A nanobody on a bacterial winged helix-turn-helix protein

The surface we are concerned with was part helix and part loop. It ran along one face of a helix near the start of the chain, crossed a small hydrophobic patch, and ended at a lysine-bearing stretch near the C-terminus. It belonged to our target, a bacterial winged helix-turn-helix domain-containing protein, and the binder covering it was a nanobody of 114 residues. All structures and binding outcomes here were computational predictions, not measurements, so experiments might tell a different story.

The target sequence: MKKTDFIVQDLLSKIYQGAYNLNKLPNQRKLASSYKVSRFTIQKAIADLVDMGIISTIQGSGIFINKKALKIH

The starting nanobody: QVQLVESGGGLVQVGGSLRLSCVVSGSISNILFMGWYRQAPGKRREMVADIVNGKYTFYAGSVKGRFTISRDNAKKTSYLQMNNVKPEDTGVYYCRLNSKREYWGQGTQVTVSS

Co-folded model of the target and the binder:
């Protein structure tokens, strides 16, 4: 399993469990630190989640979860 | 026009097994989410199992290890294999699909009897 696939799987699991307040993920620097991987690896995982429509990135504001797409409560 | 048709619901004894099917009719591309939800009387509809981007599989904690979601792309069909069913599994089971928009089936009743 690629590191990016593991990170995508783990982030999705946490999103389904409702782990993130205000539907906002930690920034990429914090994610890289938490998963003990390079910023490049996090960027790839984030890009995958954006391509799936699960999250959106807004420059200067952060990384936001599109709950409508996931149909979670 | 896209339609989701569930089948396979019915009466099943505690500890038994049941397989639900969801057939997608019509043309659809770029399926992002395909999954099963359920609703018991007086309760909110809850996720049971979901396949995200045809790759990532998730289960509600209450069904993990007992239920298995799968997909047959050639038949445009999603399956929910329900093993070791419990009374708490009773409810209407809905197939959900999301691509450019969200689609739901009409639901199939599953009743677990002792």
């Amino acid at each position: 399993m690629k590191k990016t696939d593991f990170i995508v799987q783990d982030l999705l699991s946490k999103i389904y469990q409702g782990a993130y307040n205000l539907n906002k993920l930690p920034n990429q620097r914090k994610l890289a630190s938490s998963y003990k991987v390079s910023r490049f690896t996090i960027q790839k995982a984030i890009a995958d989640l954006v391509d799936m429509g699960i999250i959106s990135t807004i420059q200067g504001s952060g990384i936001f979860i599109n709950k409508k797409a996931l149909k979670i409560h | 026009q896209v339609q989701l048709v569930e089948s396979g619901g019915g009466l099943v004894q505690v500890g038994g097994s049941l397989r639900l099917s969801c057939v997608v009719s019509g043309s659809i591309s770029n399926i992002l989410f395909m999954g099963w939800y359920r609703q018991a009387p007086g309760k909110r509809r809850e996720m049971v199992a979901d396949i995200v981007n045809g790759k990532y599989t998730f289960y509600a904690g209450s069904v993990k290890g007992r239920f298995t979601i799968s997909r047959d792309n050639a038949k445009k069909t999603s399956y929910l294999q329900m093993n070791n069913v419990k009374p708490e599994d009773t409810g209407v089971y809905y197939c959900r699909l999301n691509s450019k928009r969200e689609y739901w089936g009409q639901g199939t009743q599953v009743t677990v009897s002792s």

Residues are numbered sequentially along each chain, with no antibody numbering scheme. The target's helical face presented D5, V8, Q9, L12, S13 and Y16, and was covered mainly by the nanobody's CDR2. Target M52 and I54 met CDR1, while the loop from K68 to K71 lay against CDR1, CDR3 and the framework. Each trial made one or more swaps in the best design so far, which we will call the parent sequence.

Trial 1. We began with T57→E in CDR2, where the threonine only grazed target Q9. The modelled interface was essentially unchanged, and the parent sequence stayed as it was. Glutamate grazed Q9 in the same way, which suggests that this side chain lay too far from the target for its charge to matter much.

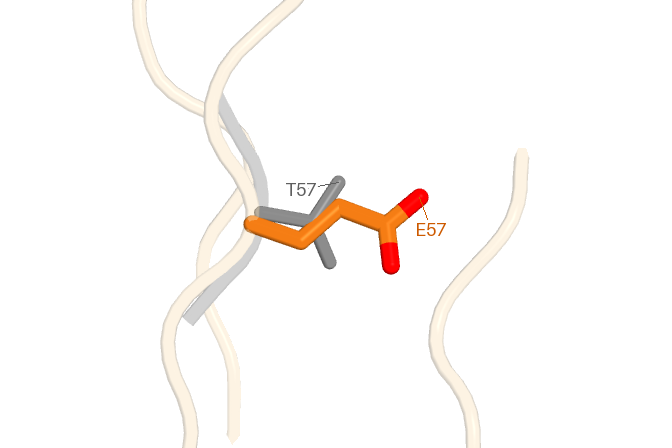
The T57→E swap, with no target residue near enough to draw; in the close-ups, the old side chain is gray, the new one orange and target residues blue. Only one of the repeated predictions is pictured each time, with dashes for its possible hydrogen bonds; the text follows the consensus of the predictions, so the two can differ.

Trial 2. Next door came F58→I, replacing a ring that rested on Q9, L12, S13 and Y16 of the target helix. The modelled interface improved, and I58 entered the parent sequence. Isoleucine gave up Q9 but kept the others, and the binder's V52 now reached target L12. A compact branched side chain may have let CDR2 settle more closely around that leucine than the broad ring had.

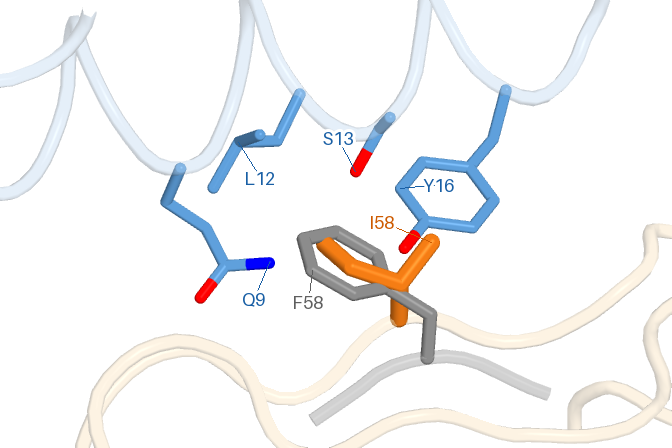
F58→I beside target Q9, L12, S13 and Y16.

Trial 3. This trial paired L32→N in CDR1 with I58→V. The leucine had leaned on target M52, and the isoleucine on L12, S13 and Y16. Together the swaps made the modelled interface deteriorate, and neither was kept. N32 found no lasting partner, V58 no longer reached S13, and the binder's Y56 stopped packing against D5. Both swaps removed nonpolar surface, a plausible cost, though we cannot divide it between them.

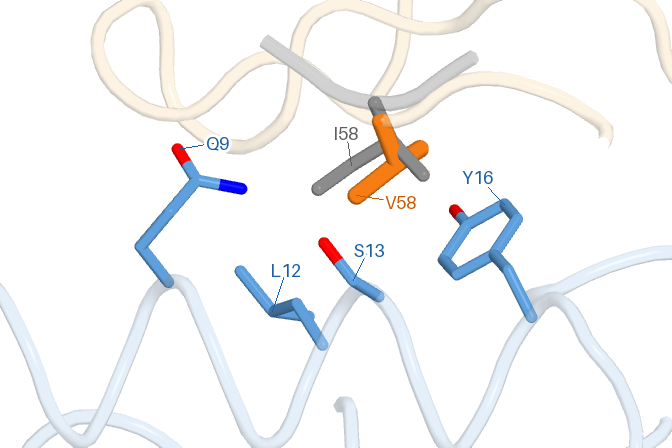
I58→V with target Q9, L12, S13 and Y16.

Trial 4. Here F33→R in CDR1 came with R96→K in CDR3. F33 had covered target I54, A69 and L70, while R96 hydrogen-bonded to the backbone of A69 and lay against K71. The modelled interface deteriorated sharply, and the pair was dropped. No reliable binding arrangement emerged, so there were no new contacts to inspect. Arginine may have brought an unwelcome charge to a nonpolar patch, or lysine may have been a poor substitute for the longer, multi-donor side chain at 96.

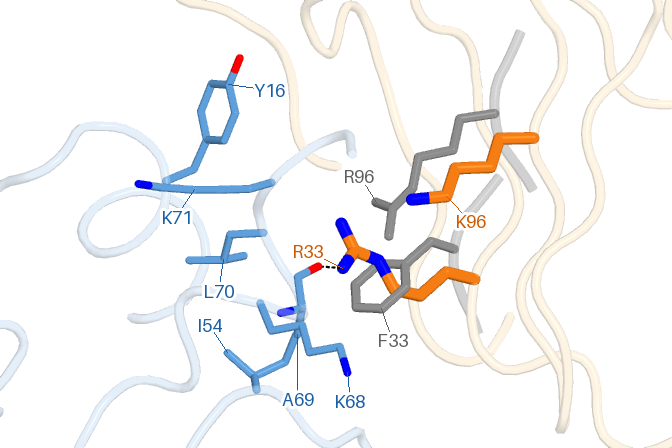
F33→R and R96→K near target I54, K68, A69, L70 and K71.

Trial 5. Two CDR1 neighbours changed together, L32→V and F33→T, the former from its seat on target M52 and the latter from I54, A69 and L70. The modelled interface held about level, so the parent sequence was retained. V32 merely brushed M52, I54 and A69, and T33 brushed Y16 and L70. The hydrogen bond to the A69 backbone passed from the binder's R96 to its N98. The contacts do not explain why so much lighter packing cost so little, but a ring at 33 was apparently dispensable.

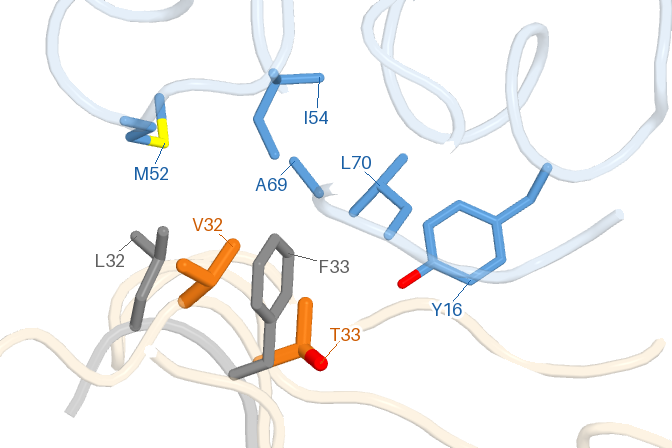
L32→V and F33→T among target Y16, M52, I54, A69 and L70.

Trial 6. In CDR3, E102→Y replaced a glutamate that lay against target K71 and formed a salt bridge with it. There was no appreciable change in the modelled interface, and E102 stayed. The tyrosine hydrogen-bonded to the backbone of A69, while R96 lost its own bond there. Once again that backbone had changed partners, and the salt bridge, perhaps weakened by exposure to water, seemed not to be essential.

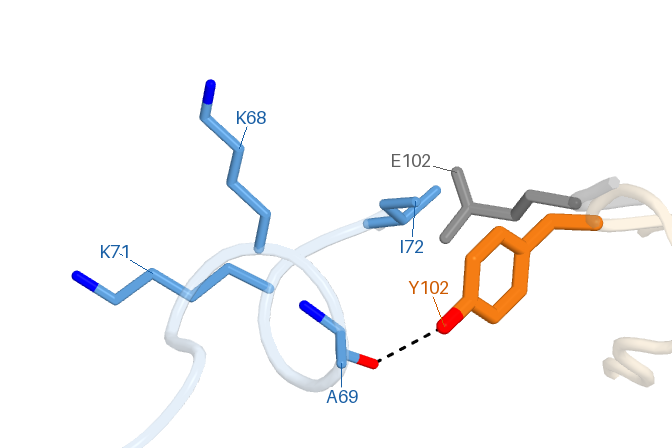
E102→Y alongside target K68, A69, K71 and I72.

Trial 7. We then had L32→F together with V52→T in CDR2. The binder's L32 had touched target M52, and its V52 had nestled against L12 and Y16. A large deterioration of the modelled interface followed, and both swaps were discarded. The model could not place this variant with confidence. The ring at 32 might have crowded the methionine, or the hydroxyl at 52 might have been buried without a partner; the trial did not separate these possibilities.

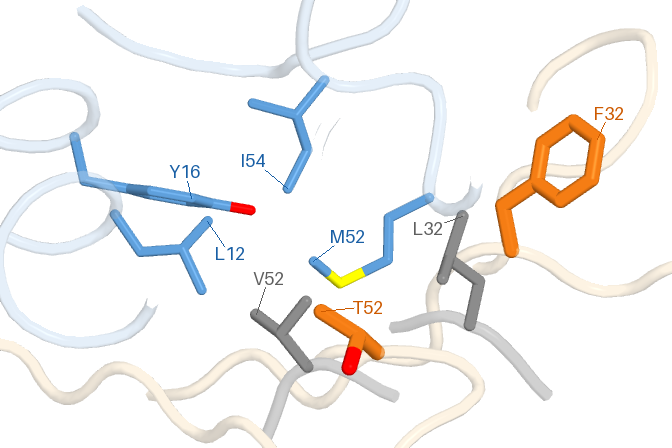
L32→F and V52→T with target L12, Y16, M52 and I54.

Trial 8. I58→F restored the original ring against target L12, S13 and Y16, while R96→Y replaced the arginine that held the A69 backbone and flanked K71. The modelled interface deteriorated severely, leaving the parent sequence in place. Again no trustworthy pose was found. Since F58 had been compatible with a defined complex at the start, suspicion fell mainly on the swap at 96, although it had not been tested alone.

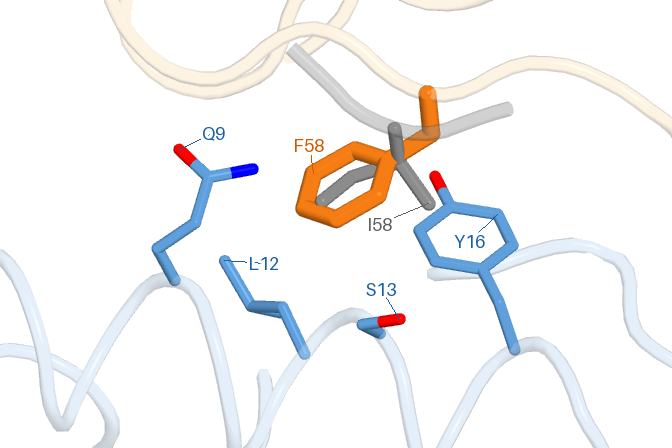
I58→F facing target Q9, L12, S13 and Y16.

Trial 9. This time L32→V, at the contact with target M52, was combined with I58→L, at the contact with L12, S13 and Y16. The modelled interface deteriorated, and we carried neither forward. V32 only skimmed M52, L58 missed S13, and the binder's D50 no longer packed against Y16. Leucine and isoleucine are the same size but branch at different carbons, so shape at 58 may have mattered. V32 had been tolerated in trial 5, but with a different neighbour, so it could not be cleared.

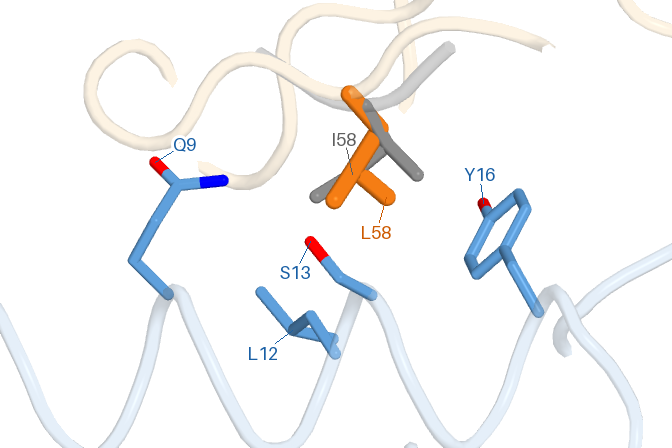
I58→L against target Q9, L12, S13 and Y16.

Trial 10. Y56→H altered a CDR2 tyrosine that hydrogen-bonded to target D5 and lay across D5, V8, Q9, L12 and M52. With this single swap the modelled interface deteriorated, so tyrosine remained. Histidine kept the packing along the helix but lost both the hydrogen bond and the contact with M52. Its smaller ring was probably too short to do both of the tyrosine's jobs.

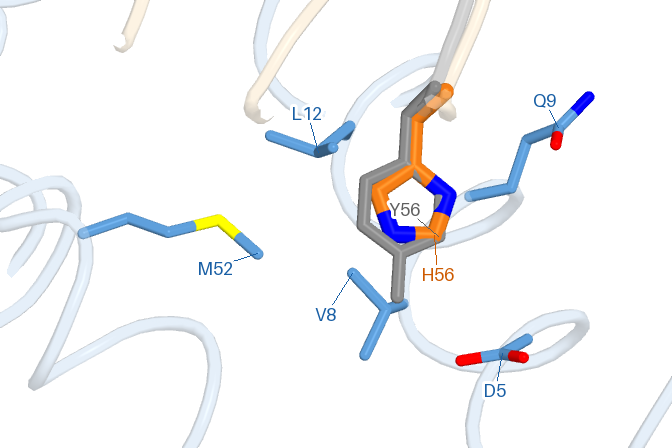
Y56→H amid target D5, V8, Q9, L12 and M52.

Trial 11. T57→E returned, now with N98→F in CDR3. In this parent sequence T57 hydrogen-bonded to target Q9 through its backbone, and N98 had no consistent contact. The modelled interface improved, and both swaps were adopted. E57 kept the backbone bond, while F98 packed onto target A69. The new nonpolar contact is the likelier explanation, as T57→E alone had made little difference in trial 1, though that was in an earlier background and F98 was never tried by itself.

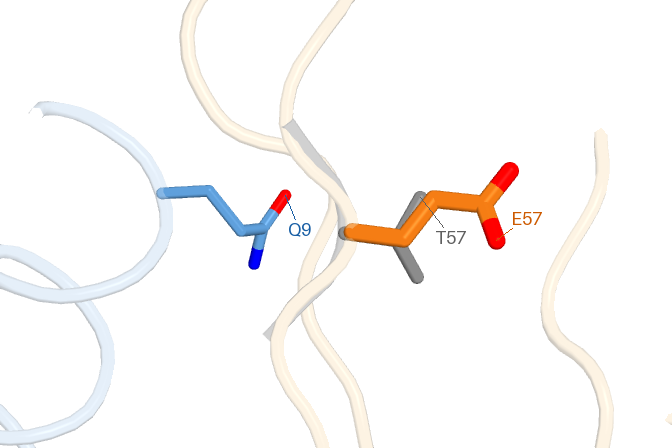
T57→E next to target Q9.

Trial 12. V52→L added one carbon to the binder's valine, which sat against target L12 and Y16. The modelled interface deteriorated greatly, and the valine was kept. Leucine still touched L12 but exchanged Y16 for I54, and the binder's D50 also lost its packing on Y16. The longer, differently branched side chain probably disturbed the fit around that tyrosine. Being hydrophobic was evidently not enough here.

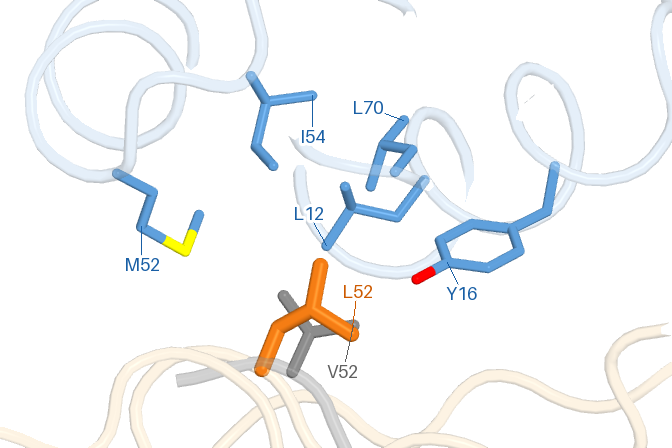
V52→L surrounded by target L12, Y16, M52, I54 and L70.

Trial 13. Back in CDR1 came F33→I, at a point when the ring rested on target A69 and L70. The modelled interface improved, and I33 joined the parent sequence. Isoleucine preserved both contacts, while the binder's L32 gained packing on M52 and I54, and its V52 shifted from Y16 to I54. Trimming the ring while staying nonpolar may have let the neighbours close in on the patch. The shift at 52 also showed that leaving Y16 could not alone explain trial 12.

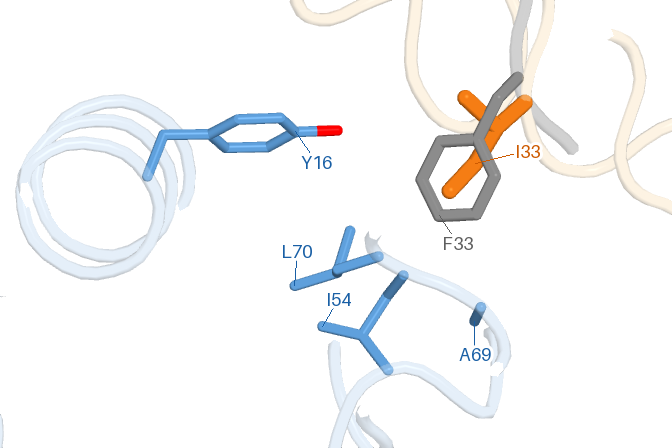
F33→I near target Y16, I54, A69 and L70.

Trial 14. K55→R exchanged one positive residue for another at the CDR2 salt bridge with target D5. The modelled interface came out much the same, and lysine stayed. Arginine formed the same bridge, so either cation seemed able to serve.

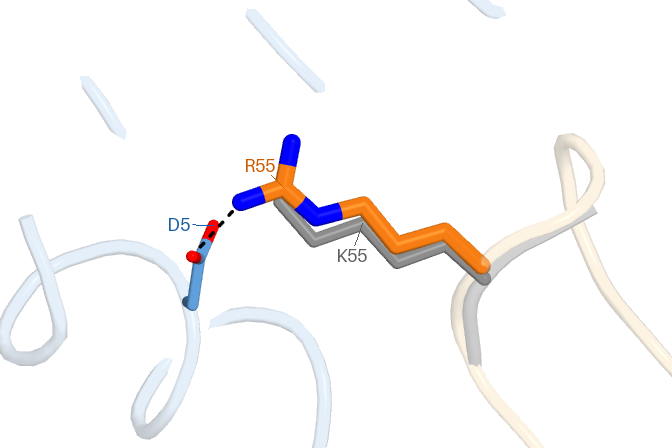
K55→R opposite target D5.

Trial 15. R96→W replaced an arginine that now hydrogen-bonded to the backbone of both target K68 and A69 and lay along K71. The deterioration in the modelled interface was large, and the swap was rejected. Tryptophan made no stable contact, and elsewhere the binder's I33 lost A69, Y37 lost K71 and V52 lost I54. A rigid ring presumably could not reproduce arginine's reach and hydrogen bonding, and the surrounding packing loosened. This single swap supported the suspicions about position 96 from trials 4 and 8.

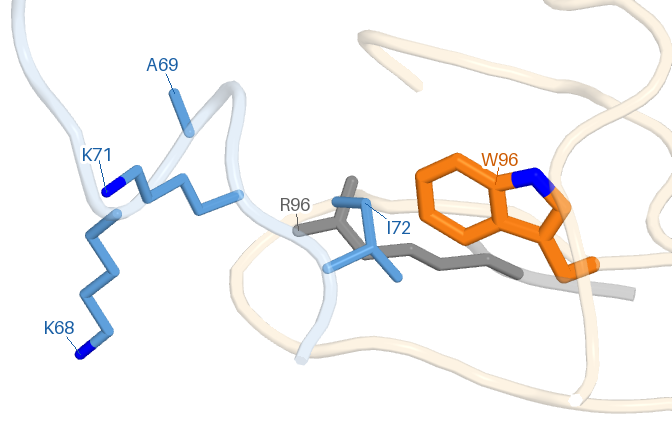
R96→W by target K68, A69, K71 and I72.

Trial 16. Y56→R put a flexible cation in place of the tyrosine that bonded to target D5 and covered V8, Q9, L12 and M52. The modelled interface deteriorated drastically, so the parent sequence stood. The model gave no dependable pose. Although arginine could in principle pair with D5, it probably could not replace a flat ring over the nonpolar residues, which fits the setback with the smaller, more polar histidine.

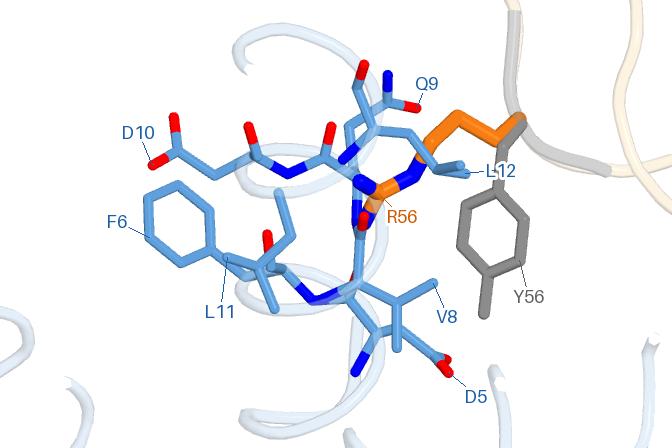
Y56→R, with the variant laid onto the parent's pose, near target D5, V8, Q9 and L12.

The best design overall was the one from trial 13, carrying F33→I, T57→E, F58→I and N98→F. Its modelled interface was confidently placed and had improved greatly over the start.

The final nanobody: QVQLVESGGGLVQVGGSLRLSCVVSGSISNILIMGWYRQAPGKRREMVADIVNGKYEIYAGSVKGRFTISRDNAKKTSYLQMNNVKPEDTGVYYCRLFSKREYWGQGTQVTVSS

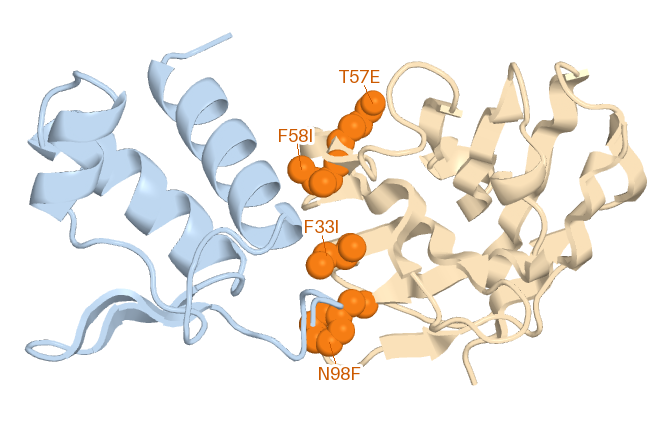
The final complex, with the target in pale blue, the binder in pale orange and the side chains that differ from the start as orange spheres.

So what did this target want from a binder? Along its helix, the predictions favored tyrosine at binder position 56, bonding to D5 while covering V8, Q9, L12 and M52, with valine at 52 and isoleucine at 58 fitted around L12. Over target M52, I54, A69 and L70 they favored leucine at 32 and isoleucine at 33. At the C-terminal loop they favored arginine at 96 to hold the backbone of K68 and A69, and probably phenylalanine at 98 to pack beside it. Framework Y37, M47 and W104, along with D50 and N53 in CDR2, also made contact but were never varied.

The edges were more forgiving, accepting lysine or arginine at 55, threonine or glutamate at 57, and glutamate or tyrosine at 102. The predictions argued against replacing Y56 or R96 and against lengthening V52, and, less directly, against valine or leucine at 58. At 33 and 58, they preferred a compact, branched, nonpolar side chain to a larger ring.